The target was the NTP pyrophosphohydrolase MazG-like domain-containing protein.

Target sequence: MIRHLIDDVIVWFHERNIAKGNGDGQVKKLLEEVYEFQEAHQNHNDFEAKDGIGDIMVVLIGYCLQRGWTIEECLQQAYDEIKTREGHVNDEGIFVKECKDGQCKI

Starting nanobody, numbered sequentially along the chain: QVQLQESGGGLVQAGGSLRLSCAASGRISSFKNIGWYRQAPGKERELVATILKVGYPVYADSVRGRFTIARDNAKNTVYLQMNSLNPEDTAVYYCNALRLTEGGDSVDEYWGQGTQVTVSS

Folding the sequences together gives this model.
């Protein structure tokens, strides 16, 4: 279960005195980590790509903490939107949602 | 502005229990988190437990399973139930709260004065 690791990350932010951020720093860090992850994927570096996924998750947990949220409630909100979403899989293997009445949400 | 006042510290033998209280002068449901840090002599201050805004509790690994944090919004008080205490739990315990300002542009931090917990072997 991932819950224990999420708690440990939250403790880590508190012990380094960064739980009191407002989210701005985590957004900047997120962009950096996504770029590094993309580079690892493009270079076929599985070790660095796995590290990149973990680093992104740490940043997301930290952002949620700084905003007073849990990462679980954010994931639940997203899942509630997608669980009934209709669409199809395109030629790149990507799910493409149907737009109804010109209103699309990602 | 917001004042945090701890109580419930004291001397206890190993294996014993204590319950700490942190009374807030403001509505505690408005904090993005409120909880407890501790600092032993010669050591850095460390997080013990905190409750996130939605009521979700988080614990440091060293206290998980032994300590329980609880929030009473009606009394504007946060409690730390400490069971199975050992000498390594000896420290000054501080209440701490964080609150996002209106608009989310900055965070205010509040500290209590601390309460001593001493666990004898």
């Amino acid at each position: 279960m991932i819950r224990h690791l999420i708690d440990d990350v939250i403790v880590w932010f508190h012990e380094r005195n960064i739980a009191k951020g407002n989210g701005d720093g985590q957004v900047k860090k997120l962009l950096e980590e996504v770029y590094e992850f993309q580079e690892a994927h493009q270079n076929h570096n599985d070790f660095e790509a796995k590290d990149g996924i973990g680093d992104i998750m740490v940043v997301l947990i930290g952002y949620c903490l700084q905003r007073g949220w849990t990462i679980e409630e954010c994931l639940q909100q997203a899942y509630d939107e997608i669980k009934t979403r209709e669409g199809h899989v395109n030629d790149e293997g990507i799910f493409v949602k149907e737009c109804k009445d010109g209103q699309c949400k990602i | 502005q917001v004042q945090l006042q701890e109580s419930g510290g004291g001397l206890v033998q190993a294996g014993g229990s204590l319950r700490l209280s942190c009374a807030a002068s403001g509505r505690i449901s408005s904090f993005k988190n409120i909880g407890w840090y501790r600092q032993a002599p010669g050591k850095e201050r460390e997080l013990v437990a905190t409750i996130l805004k939605v009521g979700y509790p988080v614990y440091a690994d060293s206290v998980r399973g032994r300590f329980t944090i609880a929030r009473d919004n009606a009394k504007n008080t946060v409690y730390l139930q400490m069971n199975s205490l050992n000498p390594e739990d000896t420290a000054v315990y501080y209440c701490n709260a964080l609150r996002l300002t209106e608009g989310g542009d900055s965070v205010d931090e509040y500290w209590g004065q601390g309460t001593q917990v001493t666990v004898s072997s």

All structures and effects on binding described here were predicted computationally, and none was measured in the laboratory.

## Round 1: G104S

The CDR3 mutation G104S left predicted affinity essentially unchanged, and the starting design remained the reference. The glycine had only grazed N22 and R67 of the target, and the serine formed no lasting contact, so its hydroxyl apparently had little to contribute.

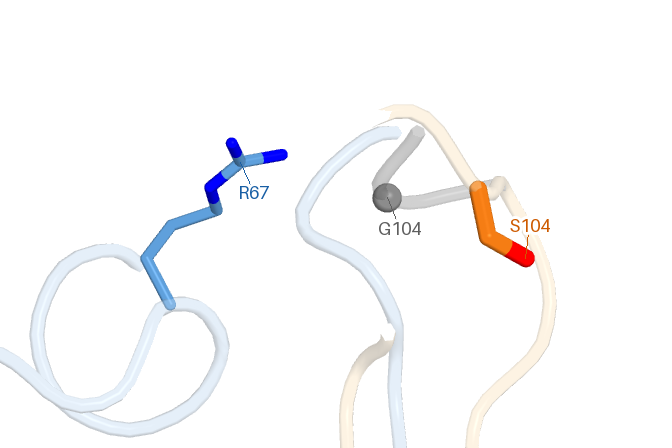
G104S beside target R67, with the old side chain in gray, the new one in orange and target residues in blue. Dashes in these pictures mark polar contacts in a single prediction; some don't hold up in repeat predictions, and the text doesn't count them.

## Round 2: Y56R

Predicted affinity rose with Y56R in CDR2, and this variant became the reference. The tyrosine had hydrogen-bonded to target R3 and rested against R3 and T70. The arginine lay along R3 and E72 and formed salt bridges with the target's helical residues D7 and E72. Pairing with these carboxylates probably outweighed both the lost hydrogen bond and the cost of placing a positive charge near R3.

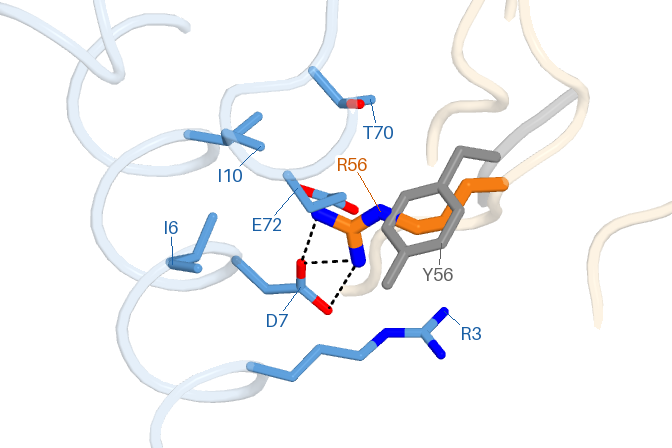
Y56R with target residues R3, I6, D7, I10, T70 and E72.

## Round 3: Y59F

Y59F, also in CDR2, was computed to be neutral and was not retained. Both rings made only marginal contact with target V11, which suggested that the tyrosine hydroxyl mattered little to the interface.

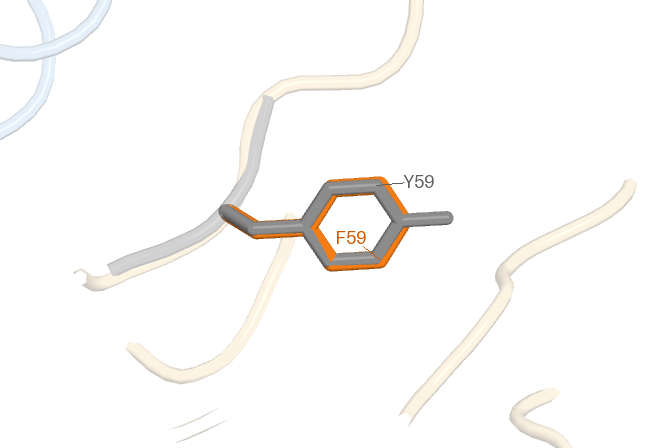
Y59F, with no target residue close enough to be drawn.

## Round 4: L98K

With L98K in CDR3, predicted affinity fell sharply, and the mutation was discarded. The leucine had lain against A19 and K20 in a target loop. The variant could not be placed reliably on the target, so its contacts were unknown. Plausibly, lysine exchanged a useful nonpolar surface for a positive charge repelled by K20.

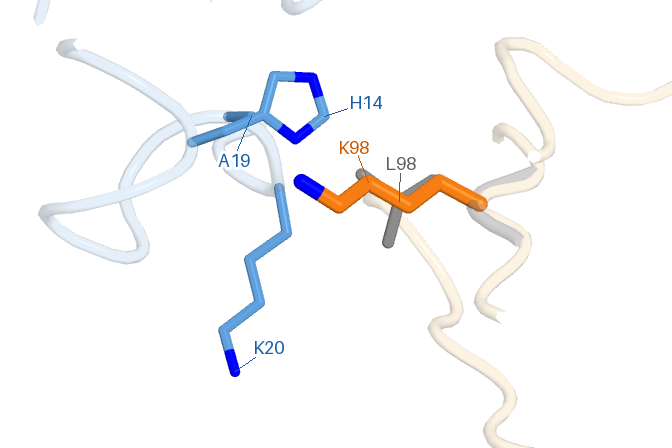
L98K laid onto the earlier design's pose, with target residues H14, A19 and K20.

## Round 5: L100I

The CDR3 mutation L100I was computed to be favorable and joined Y56R in the reference. Isoleucine leaned against target R67 just as leucine had. Elsewhere, binder N33 gained a hydrogen bond to target H14, while binder K32 lost one to the backbone of target Q66. Branching nearer the backbone may have adjusted the loop, but the contacts did not clearly explain the gain.

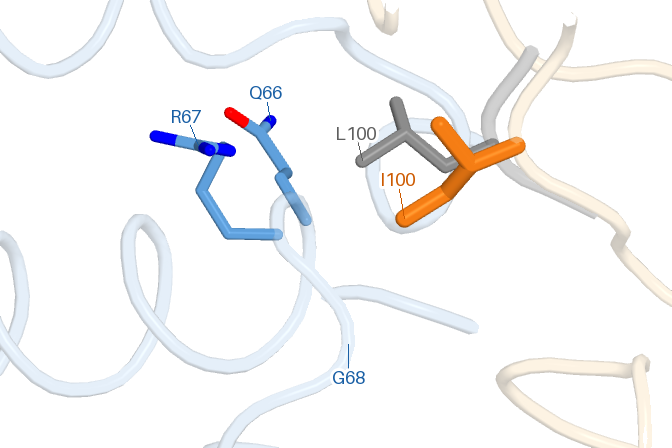
L100I with target residues Q66, R67 and G68.

## Round 6: V58Q

V58Q in CDR2 proved strongly unfavorable in the prediction and was set aside. The valine had sat against D7 and I10 on a target helix, whereas the glutamine variant yielded no dependable binding geometry. A longer, polar side chain may have been a poor match for the hydrocarbon surface of I10.

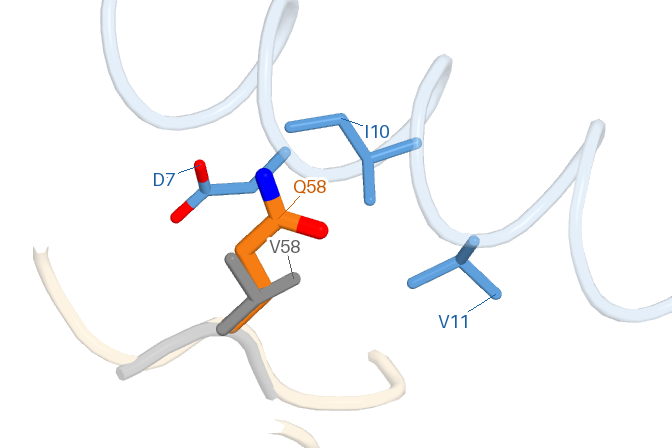
V58Q laid onto the earlier design's pose, with target residues D7, I10 and V11.

## Round 7: L52F

Introducing L52F into CDR2 raised predicted affinity, and the reference now carried Y56R, L100I and L52F. The leucine had only brushed target I10, L65 and T70. The phenylalanine settled against these residues and extended to G68 and W69, apparently filling a largely nonpolar patch that leucine had left underused. Binder R56 also gained contact with target T70. The improvement came although binder N33 lost its hydrogen bond and contact with target H14, and binder L98 lost contact with target K20.

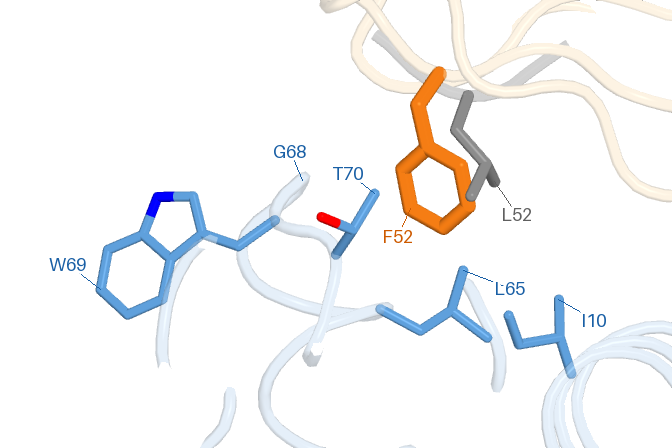
L52F with target residues I10, L65, G68, W69 and T70.

## Round 8: K32Q

Predicted affinity fell when K32Q was made in CDR1, so the lysine was kept. It had hydrogen-bonded to the backbone of target A19 and L65 and lain against Q66 and G68, and glutamine preserved only the G68 contact. A long side chain ending in an ammonium group suits exposed backbone carbonyls, which the shorter, neutral amide probably could not engage as well. In addition, binder D105 lost its backbone hydrogen bond to target N22, and binder D61 approached the like charge of target D8.

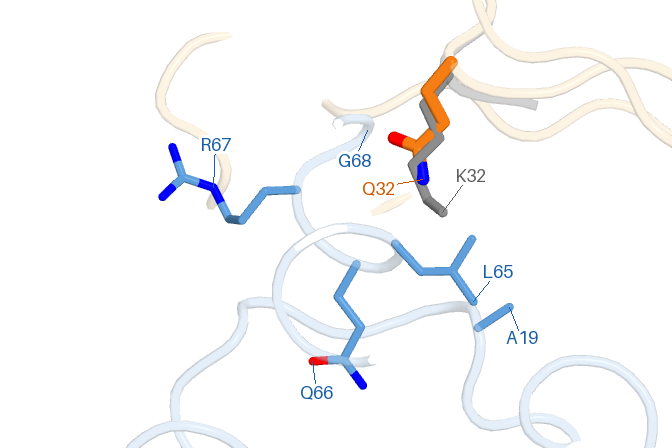
K32Q with target residues A19, L65, Q66, R67 and G68.

## Round 9: R56S

R56S in CDR2 caused a large fall in predicted affinity and was rejected. Serine gave up the arginine's salt bridges to target D7 and E72 and its contact with T70, remaining only faintly in touch with R3 and E72. It was presumably too short to span this site. Binder F52 also lost contact with target I10, and binder D61 neared the similarly charged target D8. A new salt bridge from binder R64 to target D7 and a hydrogen bond from binder N33 to target H14 did not compensate.

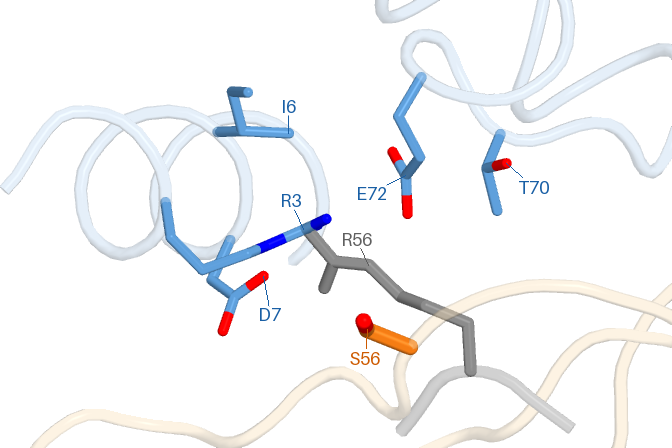
R56S with target residues R3, I6, D7, T70 and E72.

## Round 10: F52V

The CDR2 mutation F52V was computed to be highly unfavorable, and phenylalanine stayed. Of the target patch covered by the ring, from I10 to L65, G68, W69 and T70, valine reached only T70, and that weakly. Contacts added elsewhere, from binder N33, R56 and L98 to target H14, E72 and K20 respectively, did not offset the loss. Together with the leucine result, this implied that the site needed bulk as well as hydrophobicity.

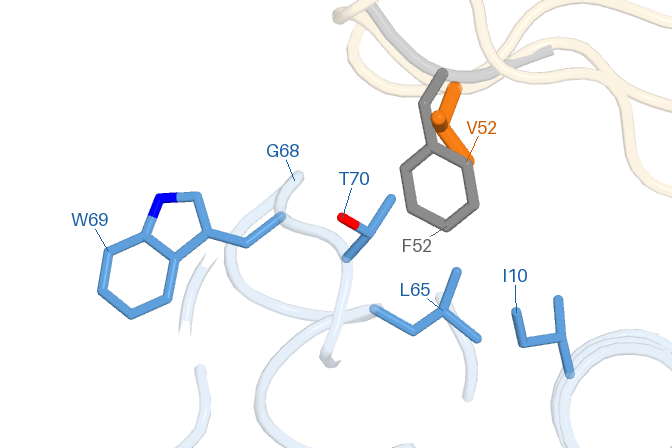
F52V with target residues I10, L65, G68, W69 and T70.

## Round 11: V58T

V58T in CDR2 lowered predicted affinity and was not carried forward. Threonine, close to valine in shape, kept the contacts with target D7 and I10. Target D7 even gained a hydrogen bond from the backbone of binder Y59 and a salt bridge from binder R64, and binder N33 met target H14, although binder F52 lost contact with target G68. As with glutamine, a polar group beside I10 may have been the liability.

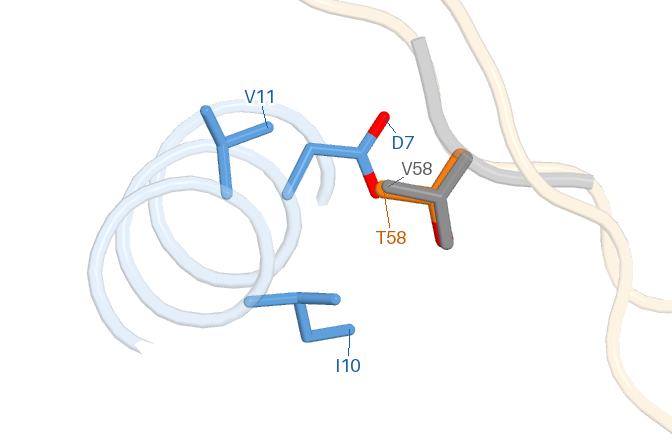
V58T with target residues D7, I10 and V11.

## Round 12: S106N

No appreciable change in predicted affinity followed S106N in CDR3, and the reference stood. Neither serine nor asparagine held a persistent contact with the target, so the amide seemed to have no partner to exploit.

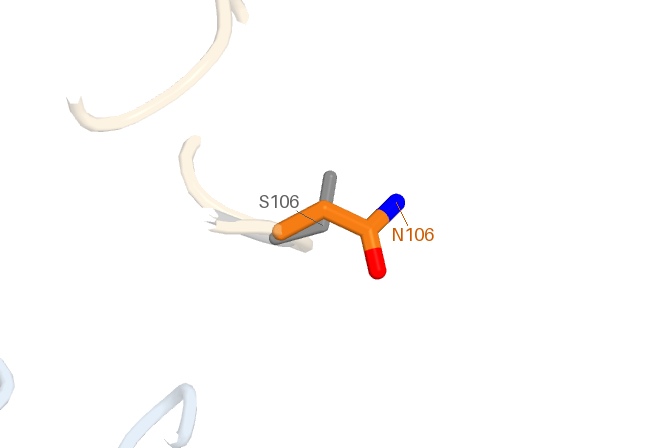
S106N, with no target residue near enough to be shown.

## Round 13: R56Y

The CDR2 reversion R56Y was computed to be unfavorable, and arginine was retained. Tyrosine hydrogen-bonded to target R3 and D7 and lay against R3, D7 and T70, while binder T50 gained contact with target H14. The neutral ring could not, however, reproduce the salt bridges to D7 and E72. The predicted order of arginine, then tyrosine, then serine suggested that reach helped here and that positive charge helped further.

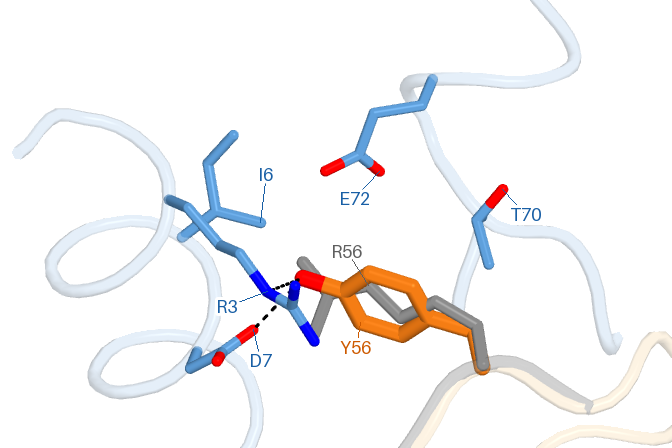
R56Y with target residues R3, I6, D7, T70 and E72.

## Round 14: V58I

Predicted affinity dropped with V58I in CDR2, leaving valine in place. Isoleucine touched the same target residues, D7 and I10, and binder R56 gained further contact with target E72, so the contacts offered no evident cause. Since glutamine, threonine and isoleucine all fared worse than valine, the site probably restricted size as well as polarity.

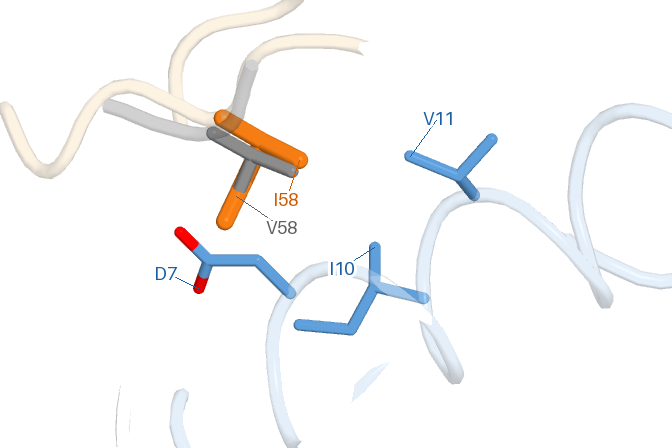
V58I with target residues D7, I10 and V11.

## Round 15: E109R

The charge reversal E109R in CDR3 sent predicted affinity steeply down and was not adopted. The glutamate had rested against target K20 and formed a salt bridge with it. No trustworthy placement emerged for the arginine variant, but replacing that attraction with repulsion was a likely cause. The result echoed L98K, which had also put a positive charge near K20.

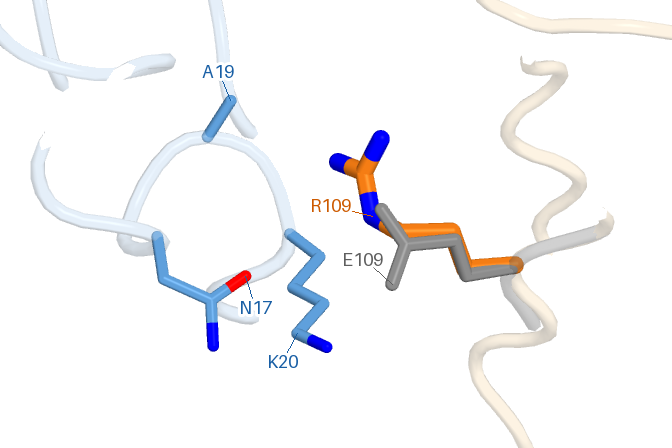
E109R laid onto the earlier design's pose, with target residues N17, A19 and K20.

## Round 16: I100Y

I100Y in CDR3 was computed to be unfavorable, and the reference kept isoleucine. Tyrosine maintained contact with target R67 and added hydrogen bonds to the backbone of Q66 and R67, while binder L98 regained target K20. However, binder K32 lost contact with target Q66, binder D105 lost its backbone hydrogen bond to target N22, and binder D61 came near the negative charge of target D8. The larger ring may have won its own bonds at the expense of neighboring interactions.

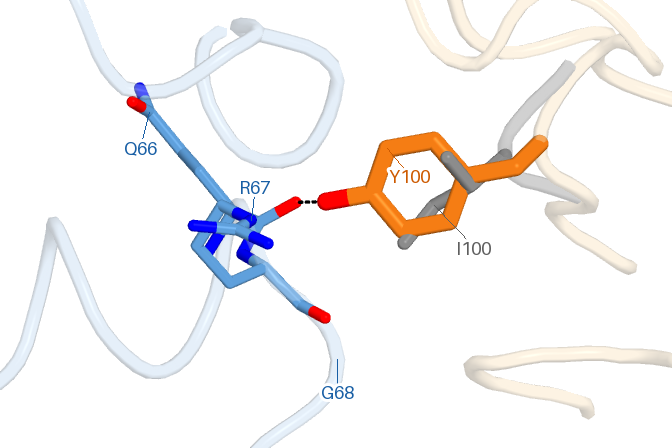
I100Y with target residues Q66, R67 and G68.

## Round 17: S106A

Predicted affinity held steady with S106A in CDR3, and the mutation was not taken up. The serine had no stable target partner, and alanine merely skimmed target N22. As with asparagine, the result pointed to a tolerant position at the margin of the interface.

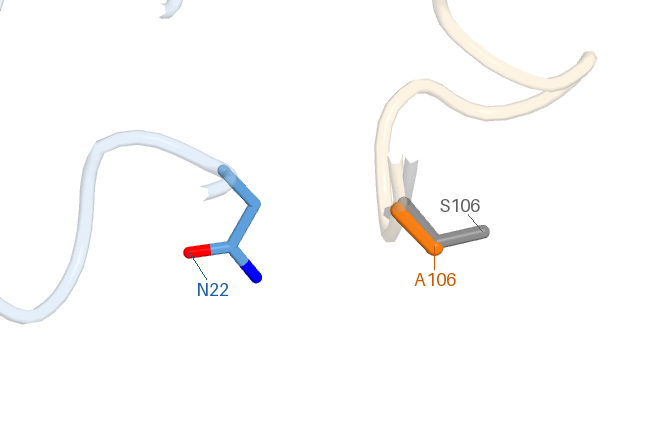
S106A with target residue N22.

## Round 18: K32S

K32S in CDR1 reduced predicted affinity, and the reference was unchanged. Serine lost the lysine's hydrogen bonds to the backbone of target A19 and L65 and its contact with Q66, and only just reached G68. A new salt bridge between binder R64 and target D7 did not make up the difference. Both glutamine and serine thus indicated that polarity was insufficient without the length or charge of lysine.

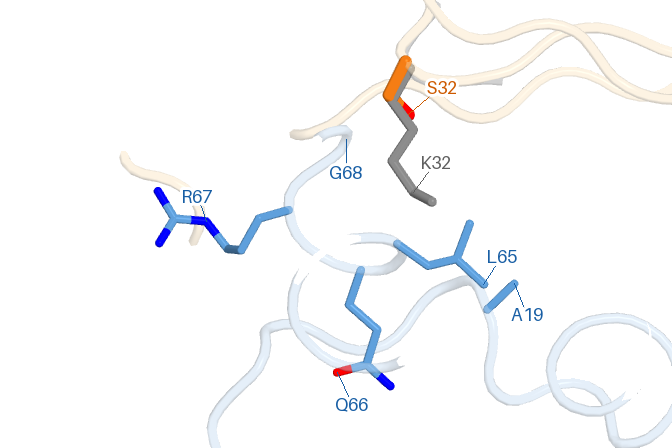
K32S with target residues A19, L65, Q66, R67 and G68.

## The final design and the target's preferences

The best design was the reference established in round 7, carrying L52F, Y56R and L100I. Its predicted affinity was far higher than that of the starting nanobody, although confidence in the modelled interface was only moderate.

Final sequence: QVQLQESGGGLVQAGGSLRLSCAASGRISSFKNIGWYRQAPGKERELVATIFKVGRPVYADSVRGRFTIARDNAKNTVYLQMNSLNPEDTAVYYCNALRITEGGDSVDEYWGQGTQVTVSS

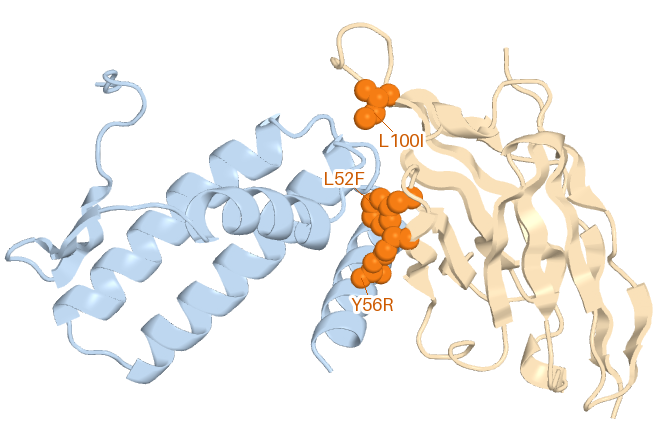
The whole final complex, with the target in pale blue, the binder in pale orange and the side chains that differ from the start as orange spheres.

In CDR2 of the binder, the predictions favored a large aromatic residue at position 52 to cover target I10, L65 and G68 to T70, arginine at 56 to pair with target D7 and E72, and a small, nonpolar valine at 58 against target D7 and I10. In CDR1, they favored lysine at 32 to reach the target backbone at A19 and L65. In CDR3, they favored leucine at 98 beside target A19, isoleucine at 100 against target R67, and glutamate at 109 opposite target K20. The binder's framework residues Y37, L47 and R64 also contacted the target, around H14, V11 and D8, but were never varied.

The predictions disfavored positive charge near target K20, shorter side chains at binder positions 32, 52 and 56, polar or larger ones at 58, and a bulky tyrosine at 100. They were indifferent to the mutations tried at binder positions 59, 104 and 106, and they did not reward added hydrogen bonds that came with the loss of established interactions.